Side-chain chemistry of a minibinder against a bacterial tetraphosphatase

A surface that mixes charged and aromatic groups poses an awkward chemical problem, because a binder that covers its nonpolar patches also displaces water from the charges beside them. The site considered here, on bacterial bis(5'-nucleosyl)-tetraphosphatase (symmetrical), was of this kind, with acidic, basic and aromatic side chains interspersed across helices and loops. All structures and binding outcomes described were computed, and none came from an experiment.

The target sequence was: MLYKDIYSFTPTGKIENDIKAFLLKYNKEVTYKHSIRVANEARKIAVKYHVNEEKAAIAGYLHDISAIFPNEDRIVVAEQFGIEILQEEREFPMIIHQKLSKVIAKEIFKVDDEEILNAICCHTTLRKHATKMDLVLFVADKIEWDQNGAPPYLAEVKKGLEKSLEHAAFAYISYLWDRKDKLKVLHPWLEESYWQLKEIVE

The starting minibinder, 86 residues long, was: MKIKANLSDDMEIVSLSPEYAYELGKRVAKSREIDLEEVLKFGPIWEVSIERLPDGRVKVTIYMKGMAFEVPLEMKLEELKKLVEQ

Each candidate was made from the best design so far and compared with it. Taken alone, the first mutation, E47N, was predicted to loosen binding. Glu47, on the binder's second strand, had formed a salt bridge with target Arg74, hydrogen-bonded to the backbone of Asn71 and rested against Asn71 and Met94, although it lay near the like-charged Glu72. The asparagine variant could not be placed reliably, so the structural cause remained uncertain, and glutamate was retained.

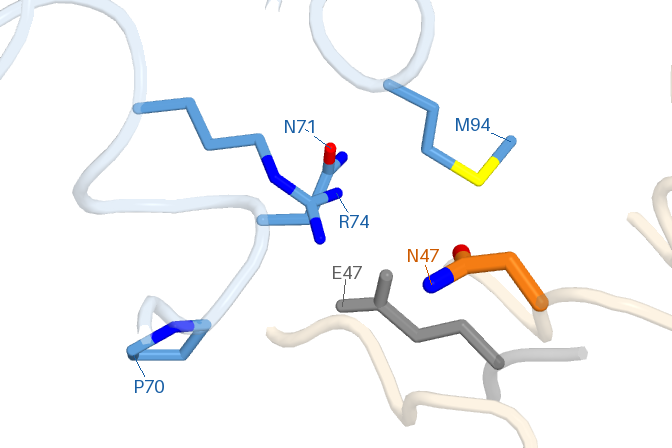
E47N beside target Asn71, Arg74 and Met94, with the old side chain in gray, the new one in orange and target residues in blue. Each close-up shows one of several predicted models, with close polar atoms joined by dashes; only those that persist from model to model count as bonds in the text.

Introducing E19N also gave looser predicted binding. Binder Glu19 had reached from a loop to touch target Asn27, Lys28 and Val30 and to hydrogen-bond with the backbone of Glu29 and Val30. No dependable model of the new complex emerged. These backbone groups lay at the start of a helix, where negative charge is generally favorable, so a neutral amide was plausibly a poorer partner.

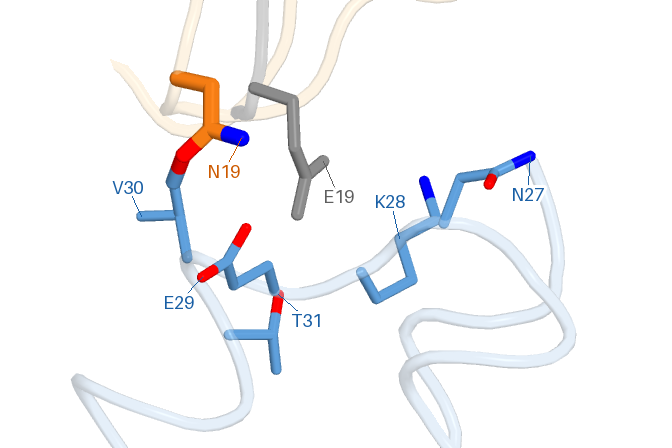
E19N with the target segment from Asn27 to Thr31.

The S17G candidate was built next and was modelled as the stronger binder. Ser17, in the same binder loop, had hydrogen-bonded to target Lys28, which glycine only grazed. Elsewhere, binder Lys65, Met67 and Ala68 gained packing against target His34, Leu176 and Phe92, respectively, while binder Glu47 lost touch with Met94. The backbone freedom of glycine may have let the binder settle more favorably. S17G was carried forward.

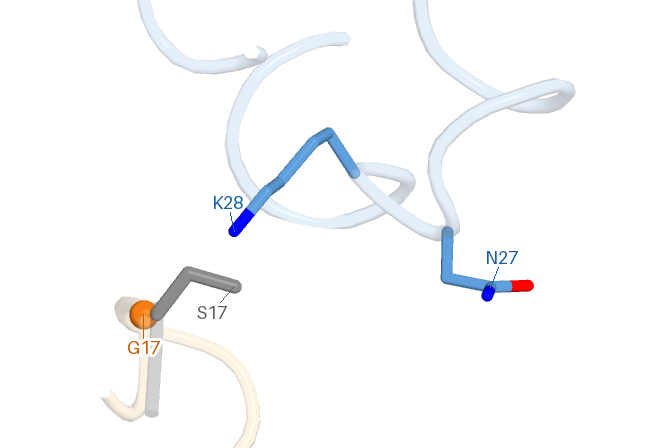
S17G near target Asn27 and Lys28.

For F42L, the computed verdict was a loss. Phe42, in the binder's second helix, had lain against target Arg179 and Lys182, whereas leucine made no lasting contact. The long side chains of arginine and lysine can lie along an aromatic face, and the smaller, branched leucine probably could not offer the same surface.

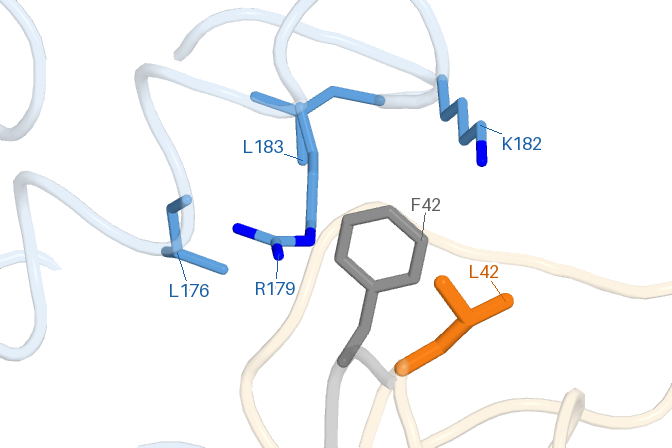
F42L among target Leu176, Arg179, Lys182 and Leu183.

Taken together, E47D and E51K, both on the second strand, were predicted to tighten binding. The shorter Asp47 gave up the interactions with target Asn71 and Arg74 and touched Met94 instead, while position 51 made no steady contact before or after. Binder Trp46 gained target Val30, the Gly66 backbone hydrogen-bonded to target Tyr172, and binder Met67 gained Tyr153 while losing Leu190. Either this reseating or the less negative net charge could have helped, and neither mutation could be credited separately. Both were kept.

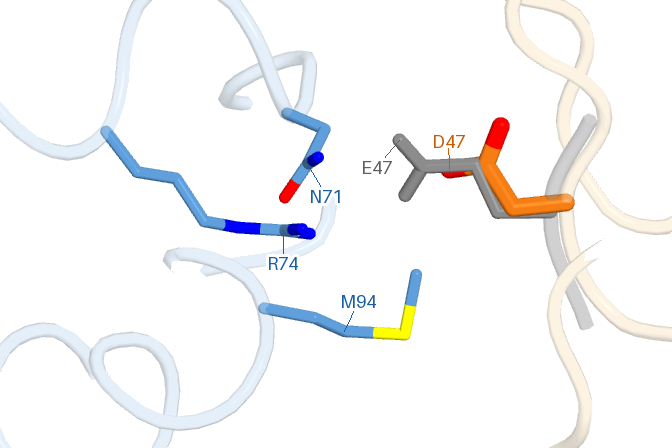
E47D with target Asn71, Arg74 and Met94.

When G43V and K65N were introduced, predicted binding became far looser. Binder Lys65 had extended from a loop to form salt bridges with target Asp64 and Asp141 and a hydrogen bond with His34, while Gly43, in another binder loop, had only brushed Trp145. The candidate had no trustworthy bound arrangement. Removing a positive charge from between carboxylates was a likely cost, although valine may also have strained its loop.

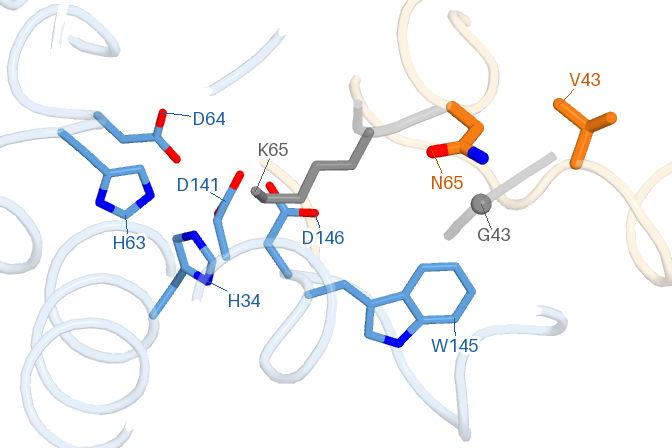
K65N and G43V with target His34, Asp64, Asp141 and Trp145.

A candidate carrying the loop mutations E19P and I45L was computed to be much the weaker binder. Glu19 had hydrogen-bonded to the target backbone at Glu29 and Val30, and the backbone of binder Ile45 to target Gln147. The new contacts could not be established. Proline lacks a carboxylate and restricts the chain, while leucine branches farther from the backbone than isoleucine, so either could have contributed.

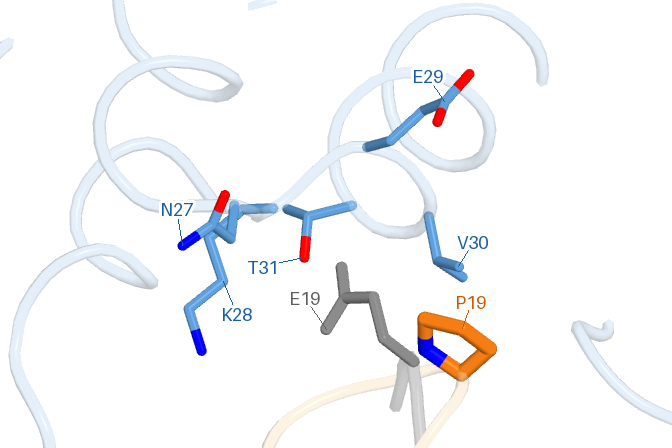
E19P beside target Lys28, Glu29 and Val30.

The verdict on Y22S with P44W was a large predicted loss. Tyr22, in the binder's first helix, had rested on target Gln147, and the binder loop residue Pro44 on Trp145 and Gln147. One mutation removed a ring from this region and the other added considerable bulk, but without a reliable model their effects could not be told apart.

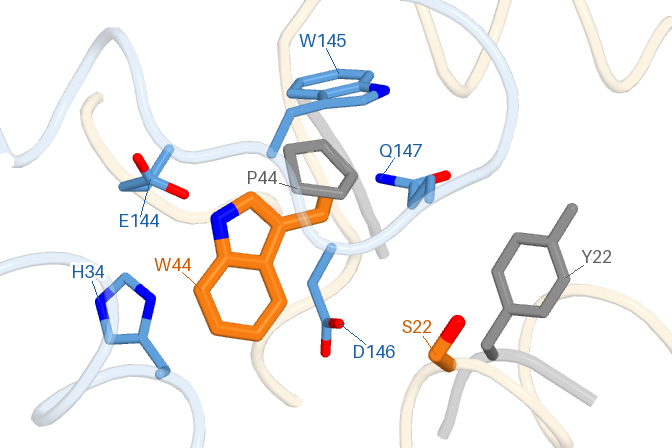
P44W and Y22S around target Trp145, Asp146 and Gln147.

Taken alone, Y22N was expected to make binding much less tight. Its position on the target was likewise uncertain, but this candidate isolated position 22. A short polar side chain presumably could not replace the tyrosine ring against target Gln147, or in supporting the binder's own fold.

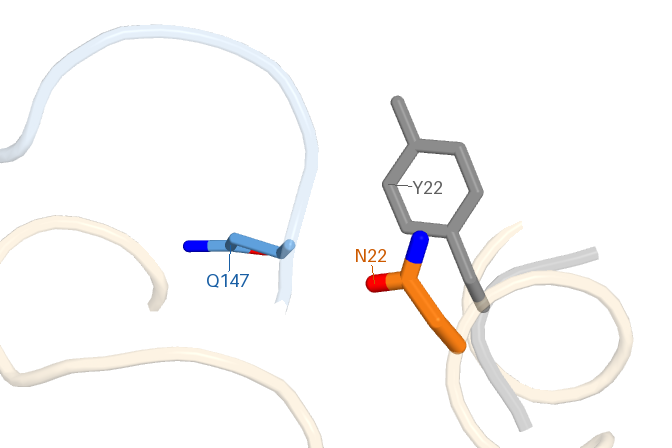
Y22N next to target Gln147.

Introducing I45V led to far looser computed binding, although it removed only a methylene unit. The backbone hydrogen bond to target Gln147 survived. The neighboring binder residue Trp46, however, left target Val30, His34 and Asp146 and met Met94 instead. This suggested that isoleucine served indirectly, by holding the tryptophan in place, a role that leucine might also have filled poorly.

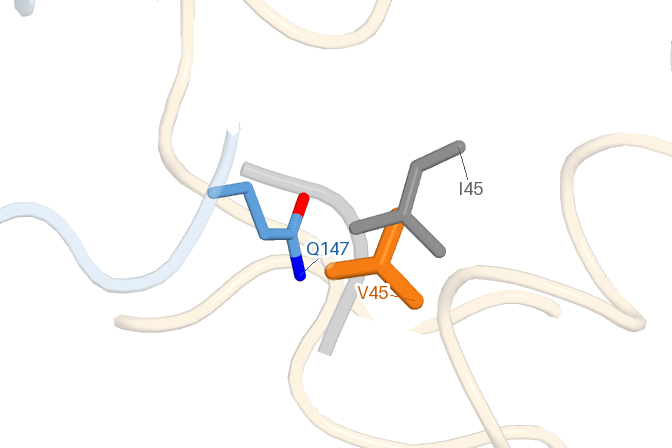
I45V next to target Gln147.

The candidate combining P44R and A68S was predicted to be neither stronger nor weaker. Arg44 kept the contacts with target Trp145 and Gln147, reached His34 and formed a salt bridge with Asp146. Ser68 preserved alanine's packing on target Phe92 and its backbone pairing with Lys184, adding hydrogen bonds to the backbone of Lys184 and Val185. However, binder Pro18 lost target Val30, and Trp46 lost both Val30 and His34. These losses, or the cost of dehydrating polar groups, may have offset the gains. Neither mutation was adopted.

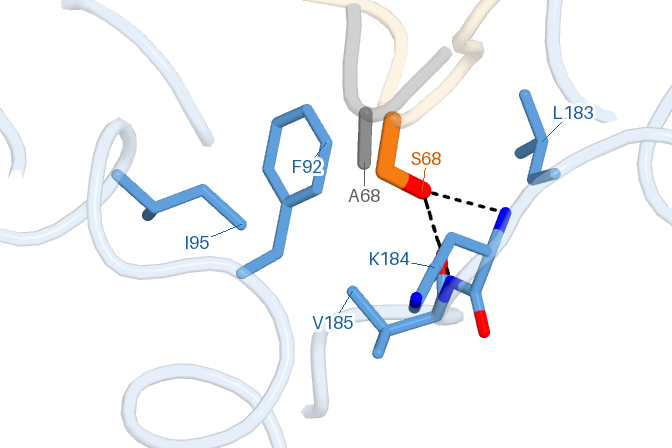
A68S with target Phe92, Lys184 and Val185.

For A68L, the computed verdict was a heavy loss. Ala68 had occupied a binder loop that touched target Phe92 and approached Lys184 closely enough for their backbones to hydrogen-bond. The leucine variant yielded no credible complex, and a reasonable inference was that so close an approach left little room for a large side chain.

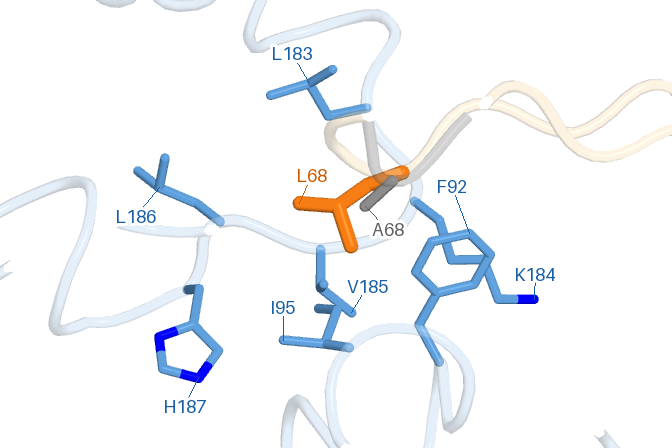
A68L among target Phe92, Ile95, Lys184 and Val185.

On its own, G66D was predicted to make the design bind more tightly. The glycine backbone had hydrogen-bonded to target Tyr172, whereas aspartate at this loop position formed a salt bridge with target Lys142. That pairing apparently outweighed both the nearness of the target's like-charged Asp141 and the loss of contact between binder Asp47 and target Met94. G66D joined S17G, E47D and E51K in the best design so far.

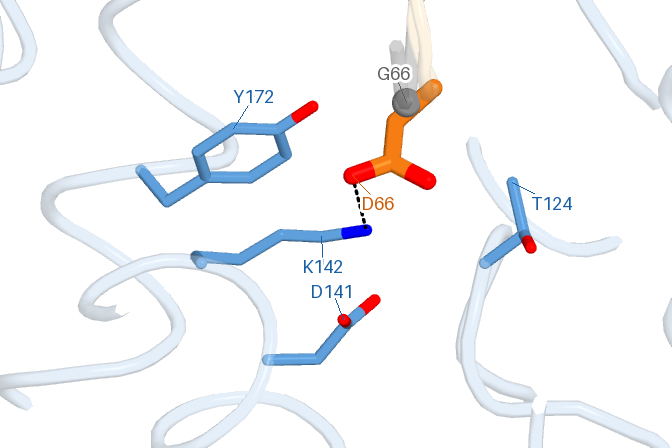
G66D with target Asp141, Lys142 and Tyr172.

With M67Y and E70Y introduced, modelled binding was far looser. The binder loop residue Met67 had nestled among target Tyr153, Tyr172, Tyr175 and Leu176; tyrosine kept only Leu176 of these and shifted to Leu183 and Leu190. On the fourth strand, Glu70 had touched target Phe92 and formed a salt bridge with Lys184, whereas Tyr70 found no stable partner. Binder Ser15 also lost its hydrogen bond to target Glu72. The rigid ring at 67, the missing charge at 70, or both could have been responsible.

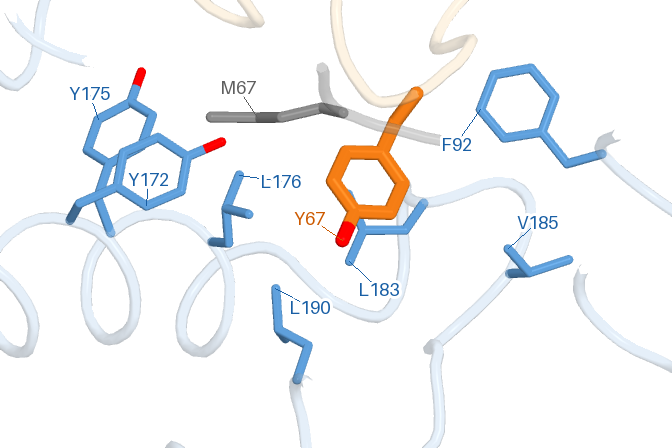
M67Y among target Tyr172, Tyr175, Leu176, Leu183 and Leu190.

The candidate built with K41M and A68Y was predicted to be a much weaker binder. Met41, in the second helix, retained the backbone hydrogen bond to target Tyr175 and added contact with Arg179. Tyr68 lay against target Leu183, abandoning Phe92 and the backbone pairing with Lys184. Binder Met67 also lost target Tyr172 and Tyr175, and Ser15 its bond to target Glu72. Crowding at position 68 would agree with the A68L result, although a contribution from K41M could not be excluded.

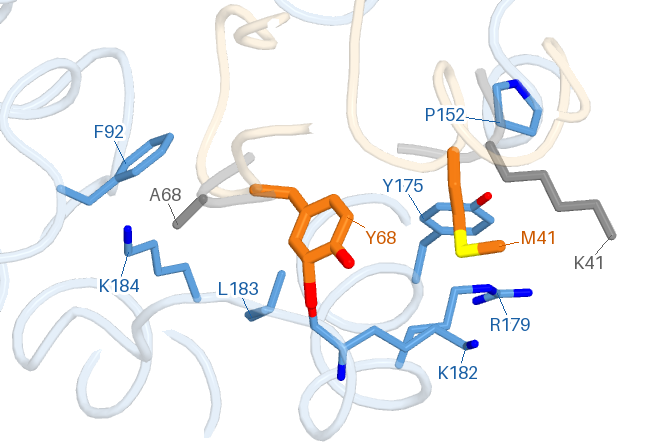
A68Y and K41M with target Phe92, Tyr175, Arg179, Leu183 and Lys184.

For E19D, the predicted verdict was neutral, and glutamate stayed. Asp19 still touched target Val30, but lost Lys28 and the backbone hydrogen bonds and sat near the negative Glu29. The contacts alone did not explain this tolerance. Since the similarly sized asparagine had fared worse, charge near the start of the target helix may have mattered more than exact reach.

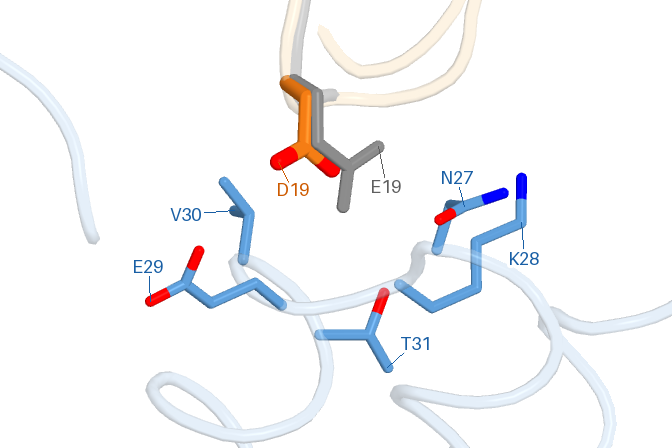
E19D beside target Lys28, Glu29 and Val30.

Taken together, D47E and A68G were expected to loosen binding, and were not kept. Asp47 had by then no steady contact, while Glu47 regained target Asn71, Met94 and the Arg74 salt bridge, along with proximity to the like-charged Glu72. Gly68 kept the backbone bond to target Lys184 but lost Phe92, and binder Met67 lost target Tyr175. Charge repulsion or the missing methyl group may have outweighed the restored contacts.

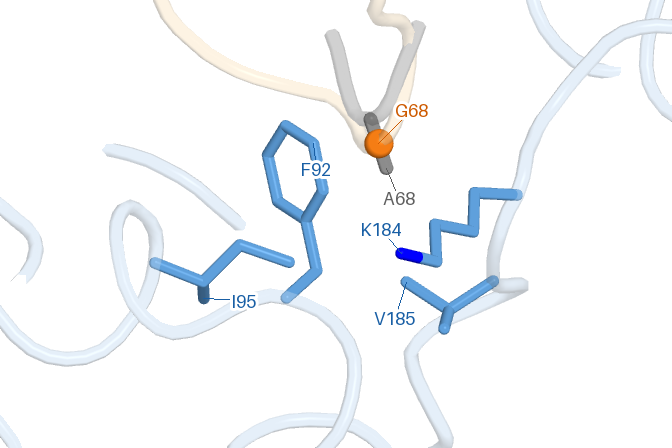
A68G with target Phe92, Ile95, Lys184 and Val185.

The best design overall carried S17G, E47D, E51K and G66D. It was predicted to bind far better than the starting design, and its interface was modelled with confidence.

Its sequence was: MKIKANLSDDMEIVSLGPEYAYELGKRVAKSREIDLEEVLKFGPIWDVSIKRLPDGRVKVTIYMKDMAFEVPLEMKLEELKKLVEQ

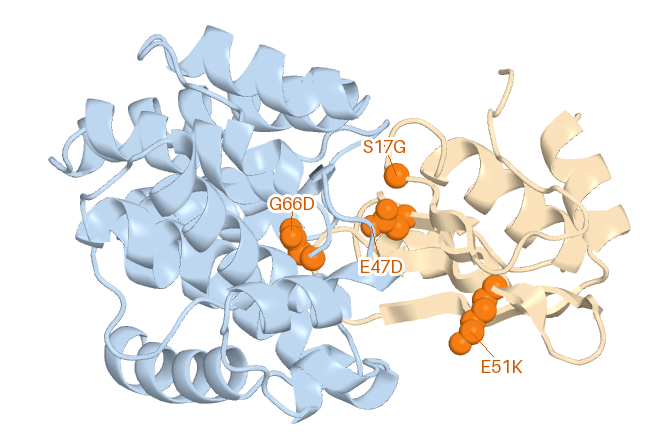
The whole final complex, with the target in pale blue, the binder in pale orange and side chains that differ from the start as orange spheres.

For this target, the predictions favored a binder loop that matched charge and shape together. It placed Lys65 against target Asp64 and Asp141, Asp66 against target Lys142, and flexible, nonpolar Met67 among the target's tyrosines, followed by a small residue at 68 and the acidic Glu70 at target Phe92 and Lys184. The evidence for positions 65, 67 and 70 came only from paired mutations. Elsewhere they favored aromatic side chains at binder positions 22 and 42, an acid at 19, glycine at 17, and isoleucine at 45 beside Trp46. Aspartate at 47 was favored in company with lysine at 51.

The predictions argued against bulk at position 68, removal of the charge at 19, smaller replacements for the rings at 22 and 42, and even conservative trimming of Ile45. Added salt bridges and hydrogen bonds did not reliably improve predicted binding, and were best judged alongside the packing that changed with them.